# Mutating a nanobody against RNA polymerase subunit H

The target is DNA-directed RNA polymerase subunit H from a Micrarchaeota archaeon. The site combines helix, strand and loop residues, and offers both hydrophobic side chains and backbone groups available for hydrogen bonding.

Target sequence: MKKKTKIDVLEHHLVPKMRILGEKDKEKLLKKYGISEKDLPLMLADDPASKALGANPGDVVEIKREDPTGPNPYYRLVVAK

Starting binder, a 120-residue nanobody: EVQLVESGGGLVQPGGSLRLSCTTSTSSLIRYAMGWYRQAPGKQRELVASIVGLDNTNYADSMKGRFTISRDNARNTVFLEMNNLTTEDTAVYYCNAKLQDTYAPGLDYWGQGTQVTVSS

Backbone model:
Amino acid sequence: MKKKTKIDVLEHHLVPKMRILGEKDKEKLLKKYGISEKDLPLMLADDPASKALGANPGDVVEIKREDPTGPNPYYRLVVAK
Amino acid sequence: EVQLVESGGGLVQPGGSLRLSCTTSTSSLIRYAMGWYRQAPGKQRELVASIVGLDNTNYADSMKGRFTISRDNARNTVFLEMNNLTTEDTAVYYCNAKLQDTYAPGLDYWGQGTQVTVSS
């Protein structure tokens, strides 16, 4: 039922891909860098990207570009307003 | 409010090396895009190097692999290792932190700068 307007907005290689990390992947990430999720940059649960993903407070979102020359993935912690 | 304090500048001969440090008041460095900028007299401030997210680094083309940015999250410190310095690298070097939270765009902080002088 949800509209897939994201595909129609920009060329795919310019739009970053976002996903919610599963609990196992989140634990691996935090352990690898010796950090807690509270150390990550934040995004609001009300952010349009959070809503499109169905992300809830406490989720960690991975952001990466399809461009092979682009930067490594970014990560954000979803928080309530 | 994040405070940034640069150190490690000074006088060095051409071909020499320096390591700049930027000590920050935040214990969450990865929430910020950390950068080194420089400004020579009469010139605009320019990006030298940045580190964003967990391990994404970027360098101005003119640095040609001579400079390395790194970050020690446990010590809340960002470094710039500068090698093979030339007189063209003479400038005041500034540390910058840009908050990466999506709902606070444009919020950034600057240190007071540290002078690097390359002369024979």

Numbering runs sequentially along each chain, without an antibody scheme. At the start, the binder's CDR1 lies against target I35 and D39 through L42. CDR2 meets target L29, Y33 and the region from P71 to Y75, while CDR3 covers target P41 through L44 and R76.

All structures and binding outcomes here are computed, not measured. Each variant is made from the running best, initially the starting binder, and compared with it.

## 1. Q100→W

Q100→W greatly weakens predicted affinity for the target. In CDR3, the glutamine rests against target P41 while its backbone hydrogen bonds to target R76. With tryptophan, the binder has no reliably modelled position, so there are no new contacts to inspect. A rigid indole may be a poor substitute for a flexible polar chain here.

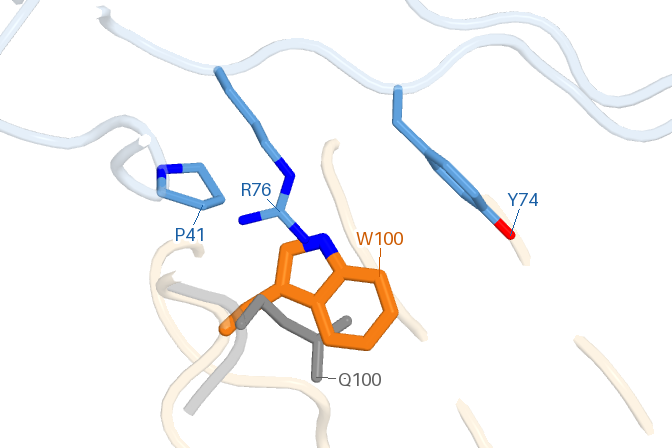
Q100→W beside target P41, Y74 and R76, with the old side chain in gray, the new one in orange and target residues in blue. Only one of the repeated predictions is pictured each time, with dashes for its possible hydrogen bonds; the text counts only contacts that most of the models share.

## 2. Q100→V

With Q100→V, predicted binding goes down sharply. Valine is much smaller than tryptophan, yet it also leaves the docking uncertain, so excess bulk cannot explain both results. The position next to target P41 and R76 more likely suits glutamine's slender shape or polar tip. Q100 stays.

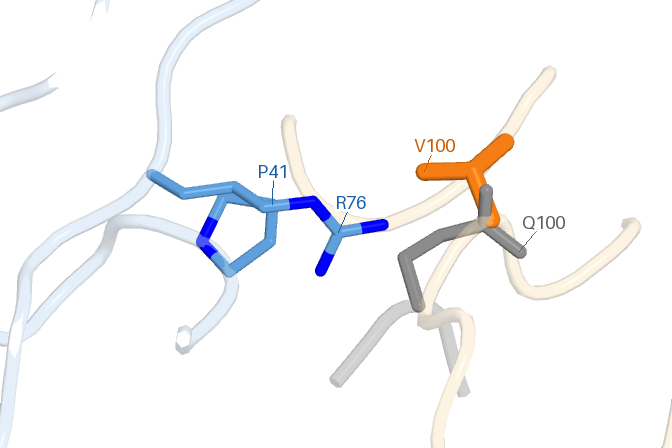
Q100→V shown with target P41 and R76.

## 3. D101→V

The binder is changed by D101→V, and severe impairment of predicted binding follows. This CDR3 aspartate touches target L42 and hydrogen bonds to its backbone. Valine could in principle pack against a leucine, but its side chain cannot hydrogen bond, which may be why no convincing complex emerges.

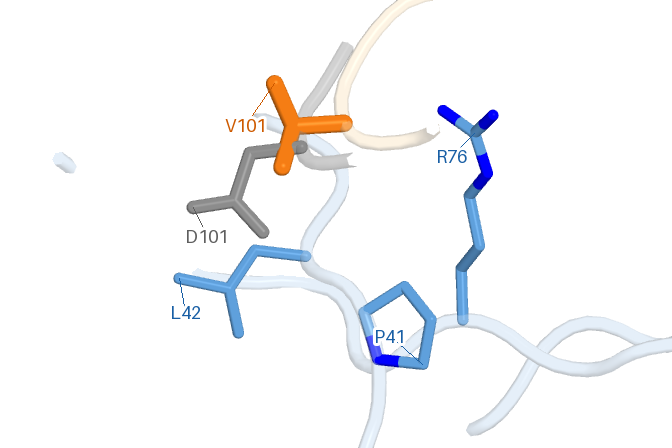
D101→V next to target P41, L42 and R76.

## 4. D101→I

Introducing D101→I greatly decreases the binder's computed affinity. Isoleucine offers target L42 more hydrocarbon than valine does, but the binder again cannot be placed with confidence. Both results suggest that added hydrophobic surface does not replace aspartate's polar interaction with the target strand, and D101 is retained.

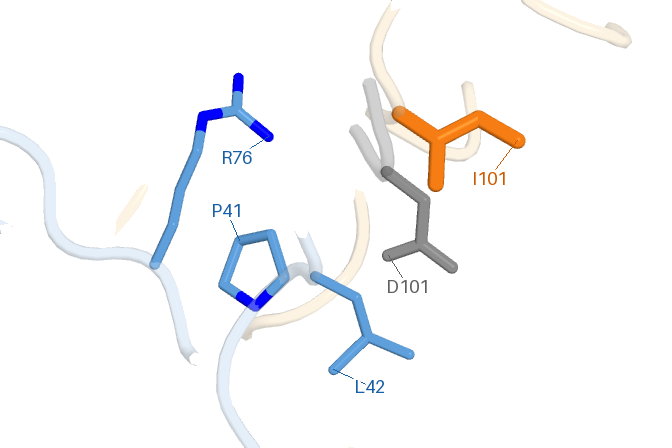
D101→I laid onto the earlier design's pose, with target P41, L42 and R76.

## 5. I30→N

Placed in the running best, I30→N is highly unfavorable to predicted binding. The CDR1 isoleucine nestles against target I35, D39 and L40, whereas the asparagine variant has no dependable pose. An amide beside two aliphatic side chains would probably give up water without finding good replacement partners. I30 stays in the running best.

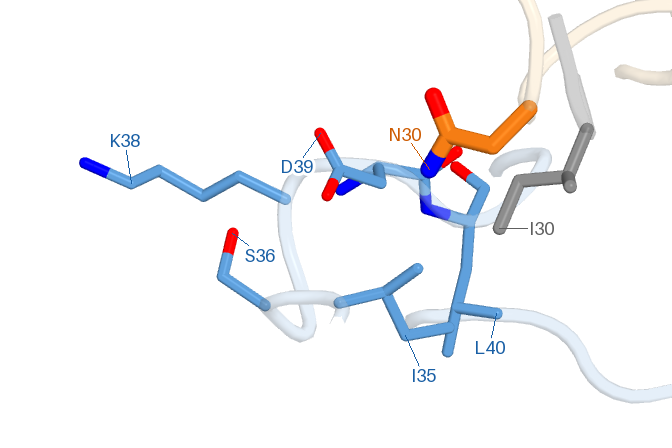
I30→N overlaid on the earlier design's pose, near target I35, D39 and L40.

## 6. T102→I

T102→I weakens modelled affinity by a large margin. This CDR3 threonine makes a backbone-to-backbone hydrogen bond with target L42 and lies against target M43 and R76. Isoleucine keeps the branching, but is larger and lacks the hydroxyl. Either difference could matter, and the variant's docking is too uncertain to separate them.

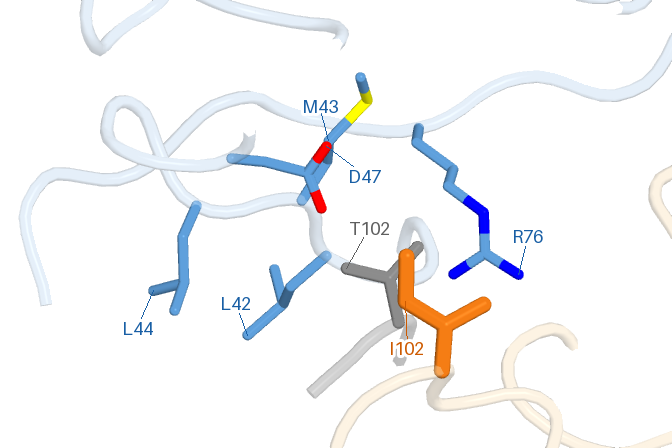
T102→I among target L42, M43, L44, D47 and R76.

## 7. R31→M

Predicted binding drops steeply with R31→M. The CDR1 arginine stretches along target D39, L40, P41 and L42. Methionine is also long and flexible, yet yields no trustworthy complex. The positive charge may help near acidic target D39, although the starting model shows packing there and no salt bridge. R31 is kept.

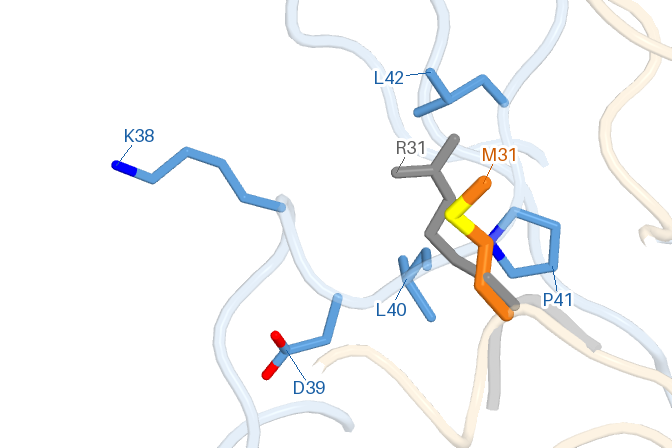
R31→M laid onto the earlier design's pose, alongside target K38 through L42.

## 8. D108→S

Changing the binder by D108→S has essentially no net effect on predicted binding. Neither aspartate nor serine at this CDR3 position keeps a steady contact with the target, which plausibly explains the tolerance. Binder T102 loses its packing against target M43, at no evident cost. With nothing gained, the mutation is not carried forward.

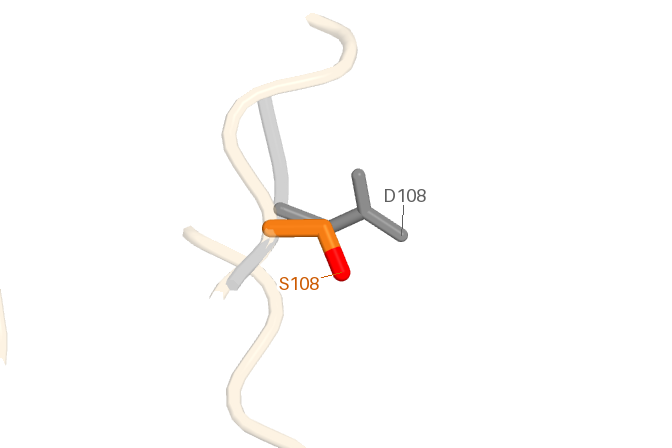
D108→S on the binder, with no target residue near enough to be drawn.

## 9. S28→W

Introducing S28→W sharply decreases expected affinity. The small CDR1 serine hydrogen bonds to the backbone of target D39, and with tryptophan no clear binding arrangement is found. A large ring system is unlikely to reproduce a hydroxyl's close approach to the main chain.

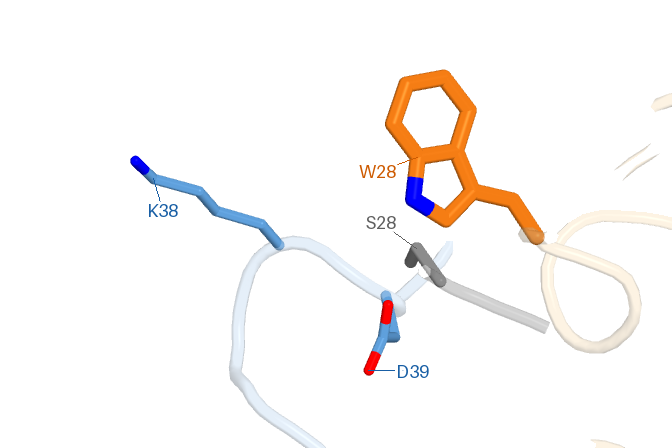
S28→W beside target K38 and D39.

## 10. G53→F

In the running best, G53→F is strongly unfavorable to modelled binding. This CDR2 glycine only grazes target Y74. Phenylalanine might in principle stack on that tyrosine, but the variant has no credible pose. Perhaps the ring does not fit between binder V52 and L54, which already lie against the target.

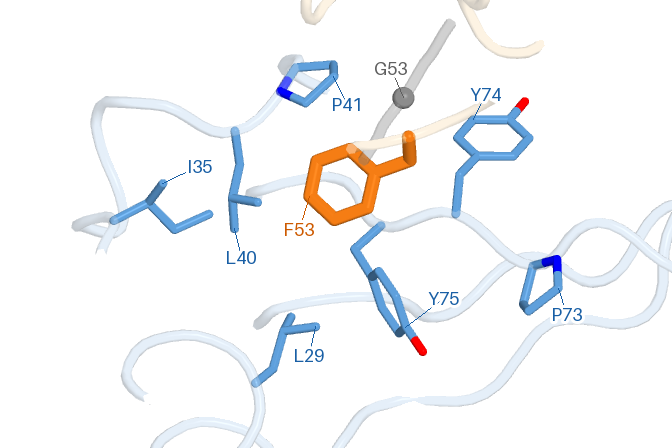
G53→F with surrounding target residues, including P41, P73, Y74 and Y75.

## 11. T102→G

T102→G greatly weakens predicted affinity. Glycine retains the backbone groups that pair with target L42, but has no side chain to offer target M43 and R76, and the binder's placement becomes unreliable. Lost packing or a looser CDR3 could be responsible. Shrinking this residue serves no better than enlarging it.

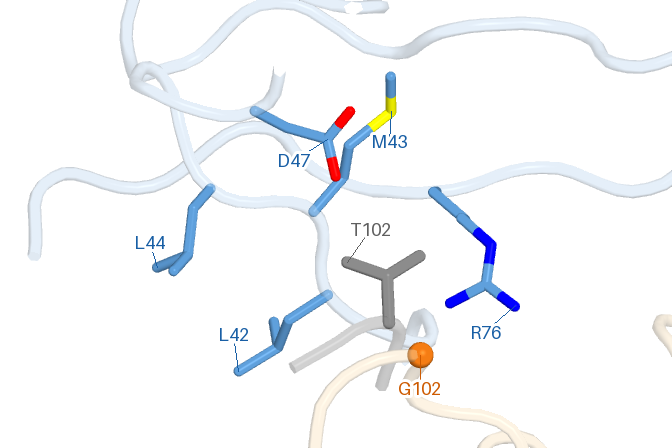
T102→G shown with target L42, M43, L44, D47 and R76.

## 12. G53→S

With G53→S, computed binding goes down, though less drastically than with phenylalanine. Serine makes fuller contact with target Y74 than glycine does, and binder D55 gains packing against target Y33. However, the hydrogen bonds from binder S28 to the target D39 backbone and from binder D55 to target N72 disappear. These losses may outweigh the added packing, and the running best is unchanged.

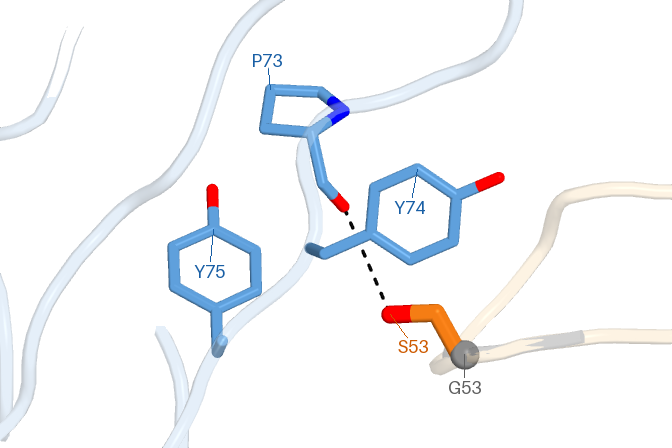
G53→S next to target P73, Y74 and Y75.

## 13. T102→V

The binder takes T102→V, and its predicted binding is badly impaired. Valine nearly matches threonine's shape, with a methyl in place of the hydroxyl, yet no reliable pose against target L42, M43 and R76 remains. Isoleucine, glycine and valine all lack that hydroxyl, making it the likeliest common factor. The contacts do not reveal its role, since the hydrogen bond to target L42 uses the backbone.

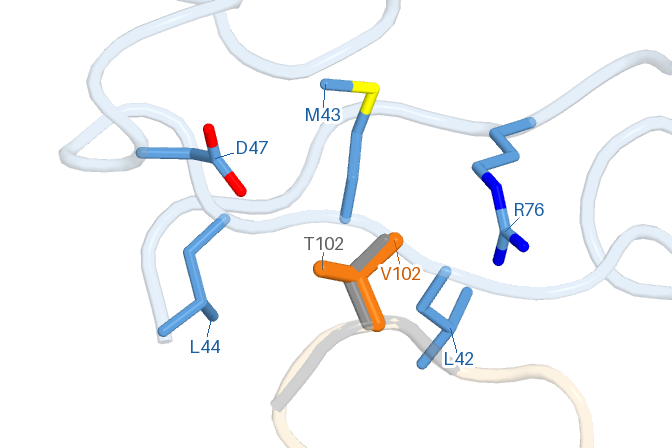
T102→V amid target L42, M43, L44, D47 and R76.

## 14. S28→D

Introducing S28→D greatly decreases modelled affinity. Serine's hydroxyl can donate a hydrogen bond to the backbone of target D39, which a charged aspartate side chain cannot do. The mutation would also bring two acidic residues together. Both explanations are inferences, because the variant has no well-defined docking.

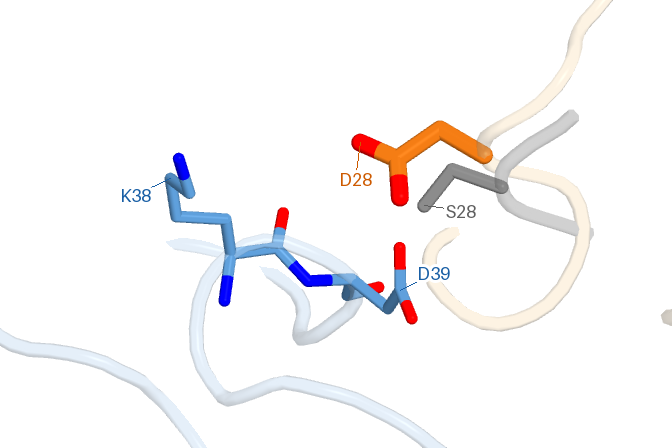
S28→D overlaid on the earlier design's pose, with target K38 and D39.

## 15. S28→G

S28→G, when placed in the running best, is very unfavorable to predicted binding. Glycine brings neither bulk nor charge toward target D39, but the complex still cannot be modelled with confidence. Together with tryptophan and aspartate, this points to a need for serine's small hydrogen-bonding side chain. S28 stays.

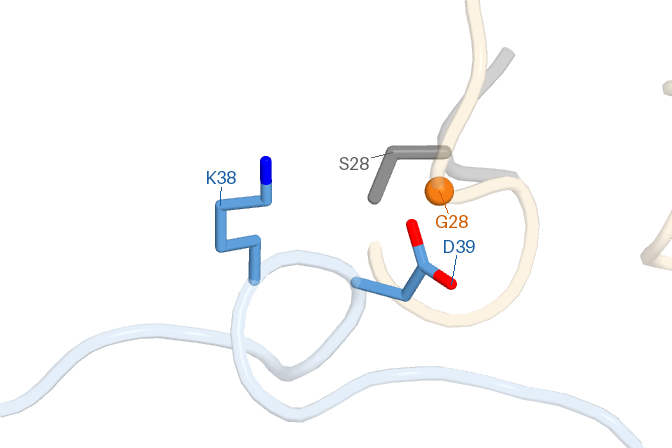
S28→G near target K38 and D39.

## 16. I30→V

I30→V improves predicted affinity for the target. Valine is shorter by one carbon and still reaches target I35, D39 and L40. Around it, binder S28 now hydrogen bonds to target D39 itself instead of its backbone, while binder R31 stops packing against that residue. Farther away, binder D55 gains packing against target Y33, and binder framework residue N73 hydrogen bonds to that tyrosine's backbone.

Unlike asparagine, valine keeps the position hydrophobic, and its smaller size may let the binder settle more comfortably. This variant becomes the running best.

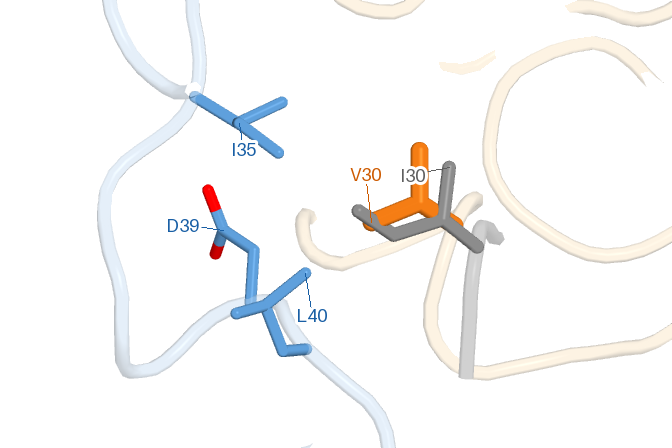
I30→V beside target I35, D39 and L40.

## 17. L54→R

With L54→R added to the V30 design, expected binding falls steeply. The CDR2 leucine sits against target L29, Y33 and Y75, an aliphatic and aromatic patch. The arginine variant has no secure placement, plausibly because its longer, charged side chain is costly to bury there. L54 is retained.

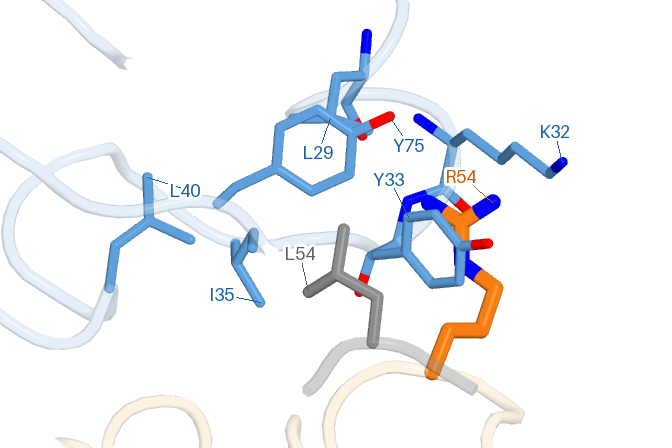
L54→R laid onto the earlier design's pose, with target residues including L29, K32, Y33 and Y75.

## 18. G53→N

The binder is changed by G53→N, and predicted binding is enhanced. Where glycine only brushes target Y74, asparagine packs against it and hydrogen bonds to the backbone of target Y75. Nearby, binder D55 switches to using its own backbone to hydrogen bond with target N72.

Serine also packs against target Y74, so the amide's reach to the Y75 backbone is the more persuasive explanation. The comparison is imperfect, since serine is tested with binder I30 and asparagine with V30. N53 joins V30 in the running best.

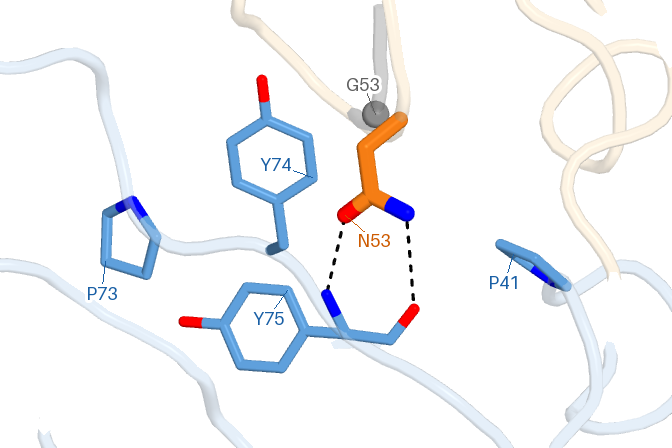
G53→N shown with target P41, P73, Y74 and Y75.

## 19. N53→Y

Introducing N53→Y greatly decreases predicted affinity. It removes the amide that sits by target Y74 and the Y75 backbone, and no dependable pose results. As with phenylalanine, an aromatic ring is probably too large for this spot, even with a polar tip. The running best keeps N53.

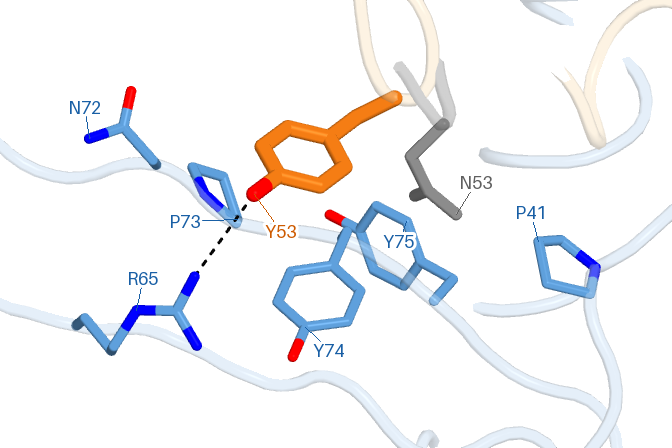
N53→Y among target residues including N72, P73, Y74 and Y75.

## The resulting design and what the target favors

The best design overall carries I30→V + G53→N. It is predicted to bind better than the starting nanobody, and its interface is modelled with confidence.

Final sequence: EVQLVESGGGLVQPGGSLRLSCTTSTSSLVRYAMGWYRQAPGKQRELVASIVNLDNTNYADSMKGRFTISRDNARNTVFLEMNNLTTEDTAVYYCNAKLQDTYAPGLDYWGQGTQVTVSS

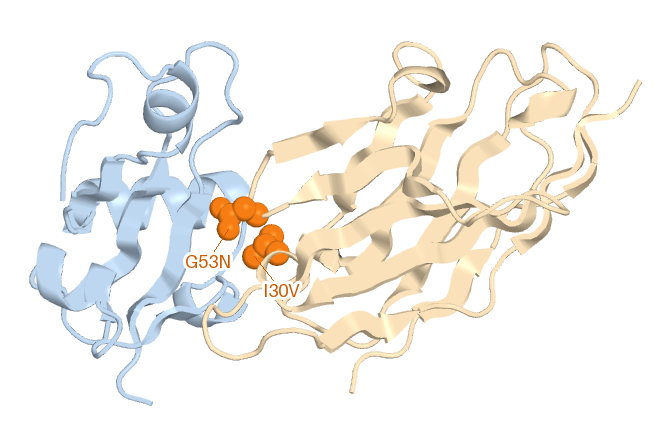
The whole final complex, with the target in pale blue, the binder in pale orange and the side chains from I30→V + G53→N as orange spheres.

In CDR1, the predictions favor serine at binder position 28 to hydrogen bond with target D39, and a compact hydrophobic valine at 30 against target I35 and D39. Arginine is preferred to methionine at 31. In the final model it lies along target L40 through L42 and pairs its backbone with that of target D39.

In CDR2, they favor asparagine at 53 to reach the target Y75 backbone, and leucine at 54 against target L29, Y33 and Y75. In CDR3, they favor the original polar residues: Q100 by target P41 and R76, and D101 and T102 along the target L42 backbone. Binder V52, D55, N56 and Y103 also contact the target, but their preferences are untested.

The changes to avoid, according to these predictions, are aromatic bulk at binder positions 28, 53 and 100, hydrophobic replacements at 100 through 102, and glycine at 28 or 102. Aspartate at 28, asparagine at 30, serine at 53 and arginine at 54 are also disfavored. Overall, the modelled site rewards closely fitted hydrophobic side chains on its nonpolar patches and modest polar ones that can reach its exposed backbone.